The target, a bacterial ACT domain-containing protein: MNKNILIVSIKHRNRTAGLFQKSLTKWGCLIKTRIGIHDAVLDKCSDRGLIILELVGKKQDALKMYSEIRKIKDLKVKLVSIS

The starting antibody Fv: VH: QVQLVQSGAEVKKPGSSVKVSCKASGGSLYDHLVGWVRQAPGQGLEWVGSVISSVGLFNYARKFQGRVTITADKSSNIAYMELTSLRFEDTAVYYCARGALGALSDGITEFFDFLAVWGQGTTVTVSS VL: QSALTQPPSASGSPGQSVTISCTGTYNNEDYRLEVSWYQQHAGKVPKLMIFEDDERPSGVPDRFSGSKSGNTASLTVSGLQAEDEADYYCSSEGDGPLSYVFGGGTKLTVL

Structure prediction before any mutation:
């Protein structure tokens, strides 16, 4: 089974959440699994985050989603494919 | 390693059309970004258009809208750029280039807003 | 973006470093864009030297480095050699998907 995984590093989580959440809603049918990982905190949740998105469907759809999400400011996005 | 080999030089009259081919070996074009970039004599690089044929995504530079068609044939592994209504200012070397993105490849996708592999270029001369 | 601005020329002596700039609109409140750099020797095809602002393809020497600060991207060529004499173009996403914009090019001369 082909696996397409988006790895999203968020620098300013609180500031960018709106645009990123709108994108996730738009692509909601493509997302099988969403895993959020926050940095360790000394006294609160960090403004940084890591999100892993396991996608369904073909790599072509993953590419469309990837190309949109990677443009959002303060995100670093990688697409990993394993077949 | 992917190699791109383009068709030979063309001499055309104004108002005619040219179709340049770009054949890949060692890799696929159909599932990859294929871009066309031209360079007029003594000038810089100018983007003409791009396609990812497998997903039906394409875009052309505004100045070529309506005159250019870019395609890739899956079975032959050849990409084409056709430019119609040729003008004197269309005289240039036309390059095909492929992004690193592979729809069927394993691993990390290198983003396709850059052109990793280039053909040798095809000189198109428009003269009366 | 709609335009990328490069100096028309740059020069340096063998062994020195040269930095070529590329000014565009890489950042605004909603998005950021990445830059790529291409080298073209006279009469030859362009070659990708840097992508994603600062990444080198396999086979490109580490004396070529890229950076970006605000709306200015930079290509630095250290330890200049005679074979570095070439034209250098920056490139970034243009208006819309799959579109590209190239800078006007910088002719690097090794003195």
């Amino acid at each position: 089974m082909n696996k397409n995984i988006l790895i999203v590093s968020i620098k300013h989580r609180n500031r960018t959440a709106g645009l990123f959440q709108k994108s996730l809603t738009k692509w909601g049918c493509l997302i099988k699994t969403r895993i959020g990982i926050h940095d360790a905190v000394l006294d609160k949740c960090s403004d940084r985050g890591l999100i892993i998105l396991e996608l369904v469907g073909k790599k072509q759809d993953a590419l469309k989603m990837y190309s949109e999400i990677r443009k959002i400011k303060d995100l670093k996005v990688k697409l990993v494919s394993i077949s | 390693q992917v190699q791109l080999v383009q068709s030979g030089a063309e001499v055309k009259k104004p108002g005619s059309s040219v179709k340049v081919s770009c054949k890949a070996s060692g890799g696929s074009l159909y599932d990859h970004l294929v871009g066309w970039v031209r360079q007029a004599p003594g000038q810089g690089l100018e983007w003409v258009g791009s396609v990812i044929s497998s997903v039906g995504l394409f875009n052309y530079a505004r100045k070529f809208q309506g005159r250019v068609t870019i395609t890739a044939d899956k079975s032959s592994n050849i990409a084409y750029m056709e430019l119609t209504s040729l003008r004197f200012e269309d005289t240039a070397v036309y390059y095909c280039a492929r992004g690193a993105l592979g729809a069927l490849s394993d691993g990390i996708t290198e983003f396709f807003d850059f052109l990793a592999v280039w053909g040798q270029g095809t000189t198109v001369t428009v003269s009366s | 973006q709609s335009a990328l601005t490069q100096p028309p020329s740059a020069s340096g002596s063998p062994g020195q470093s040269v930095t070529i700039s590329c000014t565009g609109t890489y950042n605004n409140e909603d998005y950021r864009l990445e830059v790529s750099w291409y080298q073209q020797h006279a009469g030859k095809v362009p070659k990708l030297m840097i992508f994603e602002d600062d990444e080198r393809p396999s086979g490109v020497p580490d004396r070529f480095s890229g950076s970006k600060s605000g709306n200015t991207a930079s290509l630095t060529v250290s330890g200049l050699q005679a074979e570095d004499e070439a034209d250098y173009y920056c490139s970034s996403e243009g208006d819309g998907p799959l579109s590209y914009v190239f800078g006007g090019g910088t002719k690097l001369t090794v003195l």

The site comprised a helix running from Lys59 to Lys71, the loop from Ile72 to Asp74, and a strand leading to Ser83, with Leu19 nearby. Nothing was assayed: all structures and effects on binding were predicted by a model. Numbering is sequential along each chain. Antibody residues are marked heavy or light, and unmarked residues belong to the target.

## Trial 1: heavy 101 and 104

Heavy Leu101Trp and heavy Leu104Ile altered CDR-H3 of the starting design, whose placement was too uncertain to assign contacts. The modelled interface improved greatly, and both edits were kept. Heavy Trp101 lay against Lys59, while heavy Ile104 found no consistent partner. The broad indole may have helped seat the loop against the lysine's aliphatic stem, but neither edit was tried alone.

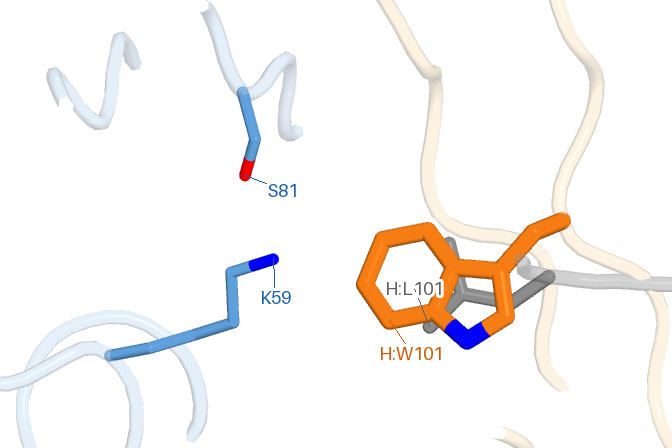
Heavy Leu101Trp near Lys59 and Ser81, with the old binder superposed on the new pose, the old side chain gray, the new orange and target residues blue. Here and below, any dashes link polar atoms that lie close in one sampled model; the text goes by what most predictions agree on, which may be fewer bonds.

## Trial 2: heavy 107, light 30

Heavy Gly107Ala changed a glycine whose backbone hydrogen-bonded to Ser83. Light Asp30Gly changed a CDR-L1 residue that touched Leu19 and bonded backbone to backbone with Lys73. The pair was far inferior by the score and was dropped. No reliable placement remained, perhaps because adding a methyl or removing a side chain disturbed those backbone geometries.

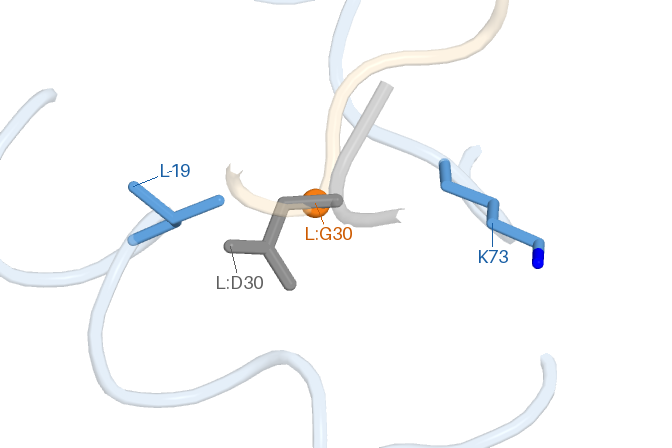
Light Asp30Gly beside Leu19 and Lys73.

## Trial 3: heavy 52, light 32

Heavy Ile52Glu replaced a CDR-H2 residue that grazed Leu63. Light Arg32Phe replaced one that hydrogen-bonded to the Arg70, Lys71 and Leu75 backbones and lay along Lys71 to Lys73. Binding was predicted to weaken, so neither stayed. Light Phe32, lacking side-chain donors, kept only the backbone bond to Lys71. Heavy Glu52 had no stable contact, and CDR-H2 lost its bonds to Gln60; either site could have been responsible.

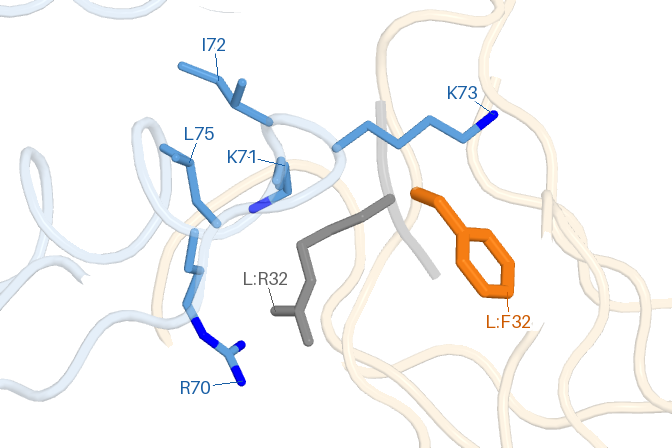
Light Arg32Phe with Arg70 to Lys73 and Leu75.

## Trial 4: heavy 110, light 30

Heavy Glu110His, at a salt bridge with Lys78, came with light Asp30Pro, beside Leu19 and Lys73. The modelled interface deteriorated sharply, and both were discarded. The antibody no longer docked convincingly. Histidine lacks the negative charge, and proline restricts the backbone and removes its amide hydrogen, so both were plausible causes.

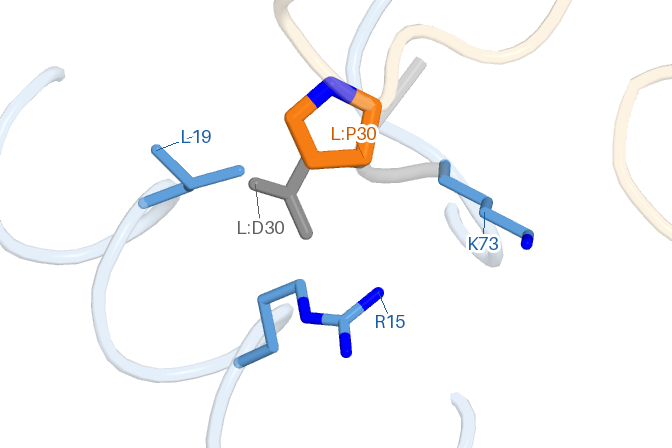
Light Asp30Pro near Arg15, Leu19 and Lys73.

## Trial 5: heavy 56, light 95

Heavy Gly56Asn altered a residue whose backbone bonded to Gln60, and light Asp95Thr one that brushed Lys71. This variant was inferior by the score and was set aside. Light Thr95 still brushed Lys71, but heavy positions 55 and 56 lost their bonds to Gln60, suggesting that this stretch of CDR-H2 preferred glycine's flexibility.

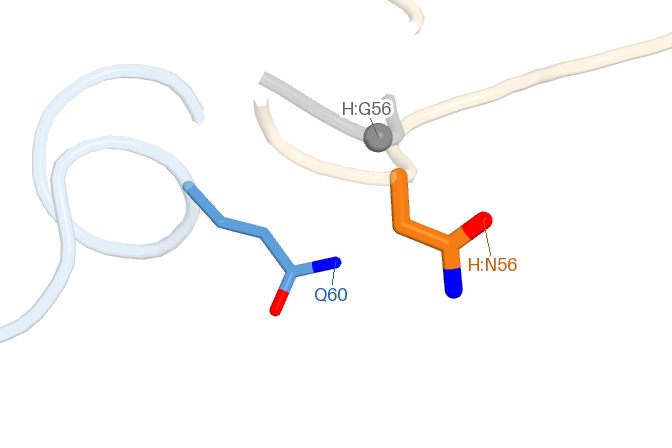
Heavy Gly56Asn beside Gln60.

## Trial 6: heavy 101 and 109

Heavy Trp101Phe shrank the ring against Lys59, while heavy Thr109Ile changed a residue paired through its backbone with Ser81. Together they were predicted to weaken binding greatly and were rejected. The docking became uncertain; either the smaller ring or the missing hydroxyl may have unsettled CDR-H3.

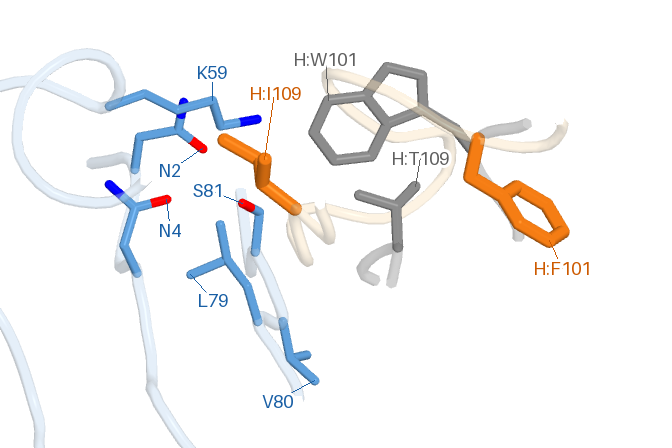
Heavy Thr109Ile and heavy Trp101Phe superposed on the earlier pose, with Asn2, Asn4, Lys59 and Leu79 to Ser81.

## Trial 7: heavy 110, light 32

Heavy Glu110Tyr replaced the partner of Lys78, and light Arg32Trp the arginine bonded to the Arg70 and Leu75 backbones. The modelled interface improved, making this the best design so far. Heavy Tyr110 only skimmed Leu79 and Val80, while light Trp32 kept the Lys71 backbone bond and rested on Lys73. Light Tyr31 gained Ile72 and light Leu33 gained Lys71. That packing may have offset the lost polar bonds, though the contacts did not clearly explain the gain.

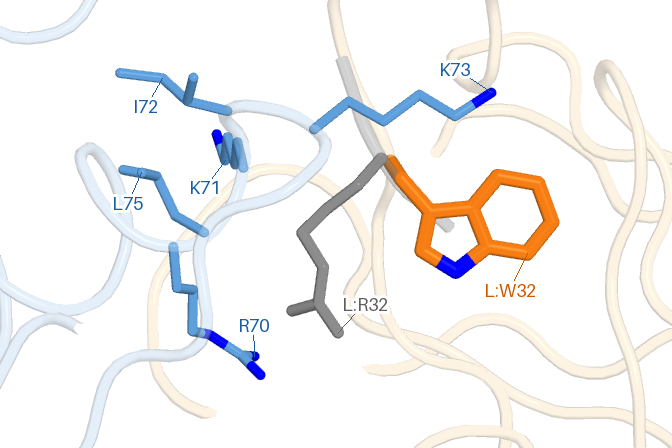
Light Arg32Trp with Arg70 to Lys73 and Leu75.

## Trial 8: heavy 55, light 34

Heavy Val55Ala trimmed a side chain touching Lys59, and light Glu34Ile removed a salt bridge to Arg70. Predicted binding weakened, and the edits were not retained. Light Ile34 still met Arg70, but heavy Ala55 lost Lys59 and heavy Leu57 lost Leu63. A new bridge from light Glu55 to Lys76 apparently could not compensate.

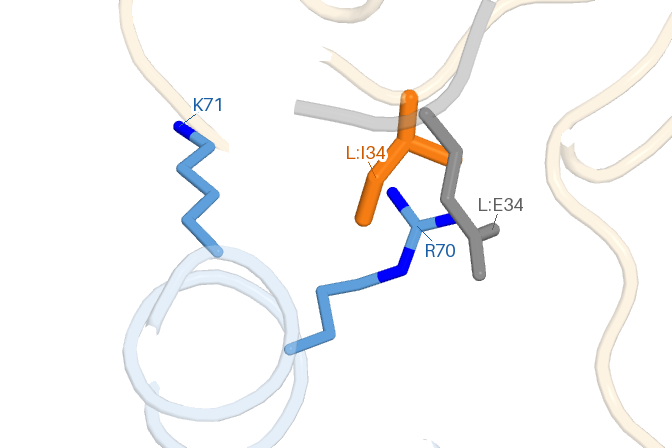
Light Glu34Ile beside Arg70 and Lys71.

## Trial 9: heavy 101 and 110

Heavy Trp101Gly and heavy Tyr110Asp removed the rings lying against Lys59 and skimming Leu79 and Val80, respectively. By the score the result was far inferior, and it was dropped. Neither new residue held a contact, the antibody shifted, and CDR-H3 let go of Ile82 and Ser83. The tryptophan's bulk may have supported that loop, although the aspartate could also have contributed.

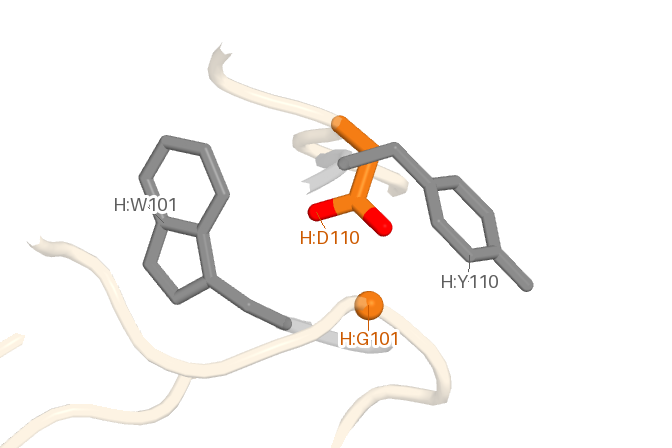
Heavy Trp101Gly and heavy Tyr110Asp, with the old binder superposed on the new pose.

## Trial 10: heavy 57, light 30

Heavy Leu57Gln changed a residue nestled against Gln60 and Leu63, and light Asp30Gln the neighbour of Leu19 and Lys73. The modelled interface deteriorated markedly, so neither was kept. Light Gln30 preserved its contacts, whereas heavy Gln57 merely grazed Gln60 and Lys64. Lost hydrophobic cover for Leu63 seemed the likelier cause, though a negative charge near Lys73 had gone too.

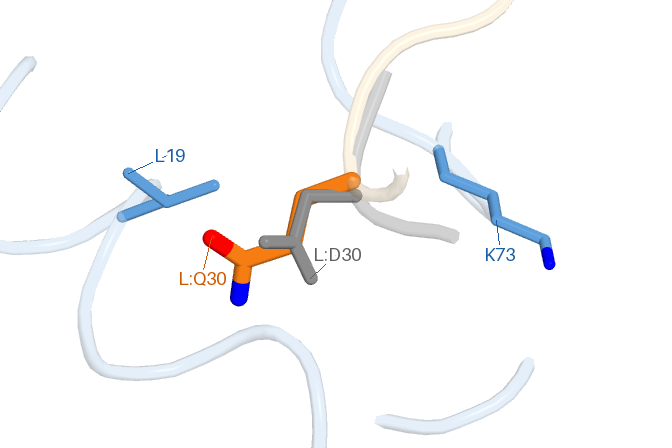
Light Asp30Gln beside Leu19 and Lys73.

## Trial 11: heavy 108, light 26

Heavy Ile108Ser and light Tyr26Leu changed the side chains resting on Ile82 and Lys71, respectively. They were predicted to weaken binding severely and were discarded. No dependable pose emerged. Serine probably could not replace the hydrophobic contact between isoleucines, but the lost tyrosine may also have mattered.

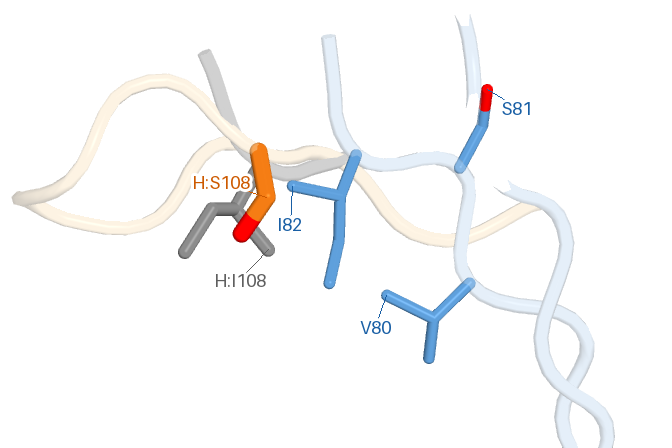
Heavy Ile108Ser near Val80, Ser81 and Ile82.

## Trial 12: heavy 108, light 28

Heavy Ile108Met, at the Ile82 contact, accompanied light Asn28Trp, at a glancing contact with Lys73. This pair proved far inferior by the score and was rejected. With the placement uncertain, the cause was unclear: flexible methionine may have substituted poorly for branched isoleucine, or tryptophan may have crowded CDR-L1.

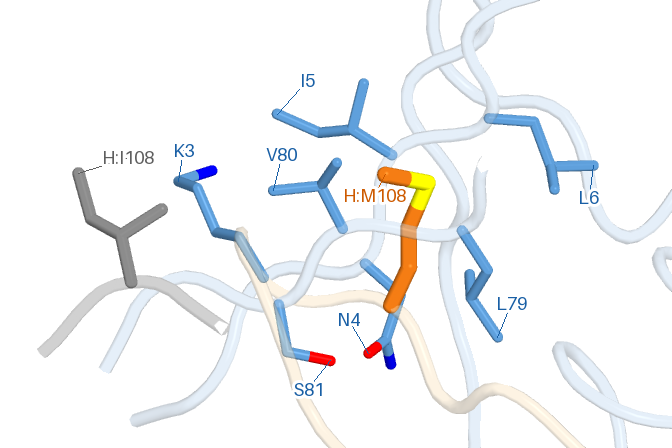
Heavy Ile108Met superposed on the earlier pose, with Lys3 to Leu6 and Leu79 to Ser81.

## Trial 13: heavy 110, light 32

Heavy Tyr110Glu restored the original residue where tyrosine had skimmed Leu79 and Val80. Light Trp32Gln replaced the ring resting on Lys73. The edits were predicted to strengthen binding and were carried forward.

Heavy Glu110 regained its salt bridge with Lys78. Light Gln32 lay along Lys71 to Lys73, kept the Lys71 backbone bond, and hydrogen-bonded to the backbones of Arg70, Ile72, Asp74 and Leu75. This design differed from the trial 1 design only at light position 32, so glutamine was favored over arginine there. Its neutral amide both donates and accepts hydrogen bonds, which probably suited exposed backbone flanked by lysines.

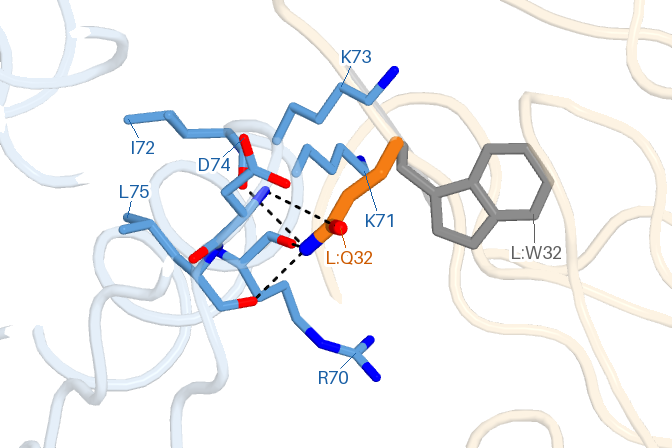
Light Trp32Gln with Arg70 to Leu75.

## Trial 14: light 29 and 30

Light Glu29Met replaced an acid that brushed Lys73, and light Asp30Gly the acid contacting Leu19 and Lys73. The modelled interface deteriorated greatly, leaving the best design so far unchanged. Neither new residue engaged the target consistently, and the antibody moved, loosening heavy Val55 from Lys59 and Gln60. A floppier, less acidic CDR-L1 may have been a poorer anchor.

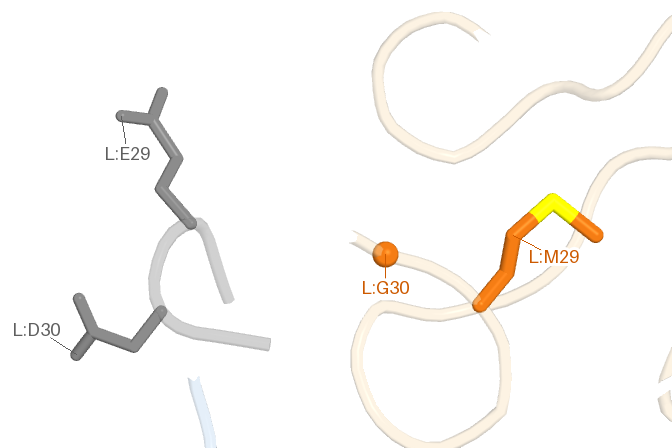
Light Asp30Gly and light Glu29Met, with the old binder superposed on the new pose.

## Trial 15: heavy 111, light 97

Heavy Phe111Ile changed a residue seated among Leu63, Tyr66 and Leu79 and backbone-paired with Leu79. Light Pro97His changed a CDR-L3 residue against Lys64 and Ser67. Predicted binding weakened substantially, and both were dropped. Heavy Ile111 only grazed Leu63 and Tyr66, light His97 lost Ser67, and heavy Ile108 left Ile82. Isoleucine was probably too short to span helix and strand.

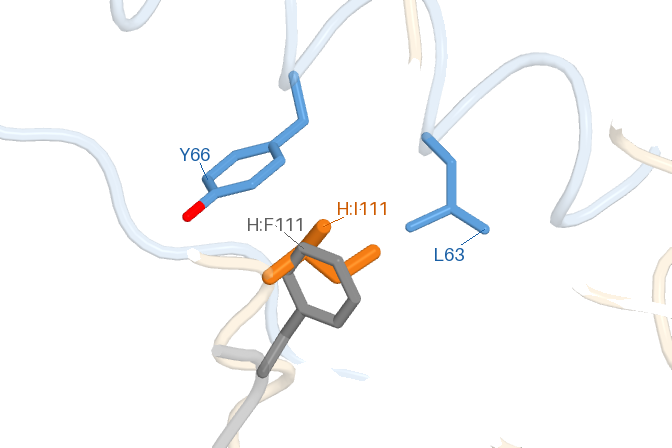
Heavy Phe111Ile near Leu63 and Tyr66, with the old binder superposed on the new pose.

## Trial 16: heavy 111, light 97

Heavy Phe111Tyr added a hydroxyl among Leu63, Tyr66 and Leu79, while light Pro97Arg replaced the proline against Lys64 and Ser67. The variant was far inferior by the score and was not kept. Heavy Tyr111 retained the phenylalanine's contacts, but light Arg97 lost Ser67 and brought positive charge close to Lys64. Repulsion was a plausible cause, though a cost for the hydroxyl could not be excluded.

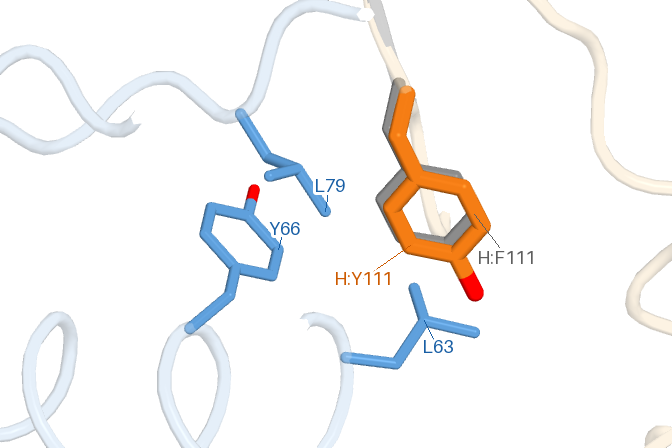
Heavy Phe111Tyr among Leu63, Tyr66 and Leu79.

## Trial 17: heavy 113, light 32

Heavy Asp113Lys reversed a charge paired with Arg70, and light Gln32Ile removed the amide bonded along the target's loop. The modelled interface deteriorated steeply, and neither edit stayed. Heavy Lys113 scarcely reached Ser67 and Arg70, while light Ile32 kept only the Lys71 backbone bond and contact with Lys73. Both polar losses probably contributed.

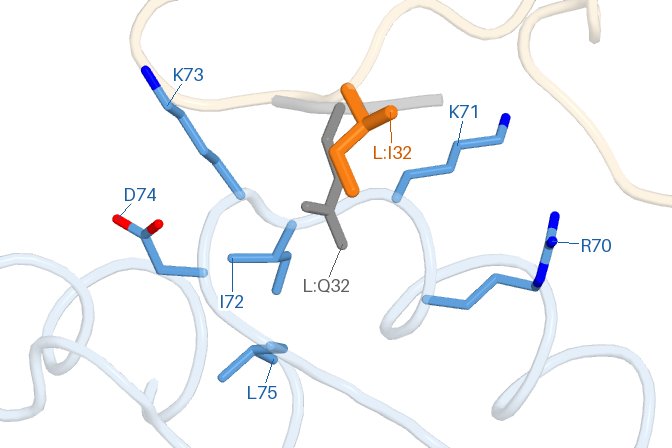
Light Gln32Ile with Arg70 to Leu75.

## What the predictions favor

The best design overall came from trial 13 and carried heavy Leu101Trp, heavy Leu104Ile and light Arg32Gln. It was far superior to the start by the score, with a confidently predicted interface.

Its sequence: VH: QVQLVQSGAEVKKPGSSVKVSCKASGGSLYDHLVGWVRQAPGQGLEWVGSVISSVGLFNYARKFQGRVTITADKSSNIAYMELTSLRFEDTAVYYCARGAWGAISDGITEFFDFLAVWGQGTTVTVSS VL: QSALTQPPSASGSPGQSVTISCTGTYNNEDYQLEVSWYQQHAGKVPKLMIFEDDERPSGVPDRFSGSKSGNTASLTVSGLQAEDEADYYCSSEGDGPLSYVFGGGTKLTVL

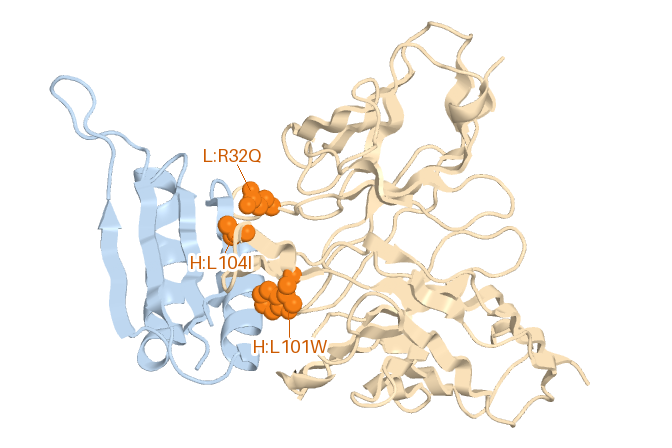
The final complex, with the target pale blue, the binder pale orange and side chains that differ from the start as orange spheres.

Because edits came in pairs, most preferences at single positions are inferences. The predictions favor a CDR-H3 that pairs its backbone with the target's strand, through heavy Gly107, Thr109 and Phe111. They also favor well-fitted hydrophobic side chains: heavy Phe111 among Leu63, Tyr66 and Leu79, heavy Ile108 against Ile82, heavy Leu57 over Leu63, and heavy Val55 and a bulky heavy Trp101 near Lys59.

The basic part of the site calls for an amide at light 32 to bond the loop's backbone, with acids around it. Heavy Glu110 met Lys78, heavy Asp113 met Arg70, and light Glu34, Glu52 and Glu93 together covered Arg70, Lys71, Lys76 and Lys78. The predictions argue against positive charge facing Lys64 or Arg70, smaller or more polar side chains at the hydrophobic contacts, and replacing light Asp30, light Pro97 or the glycines at heavy 56 and 107.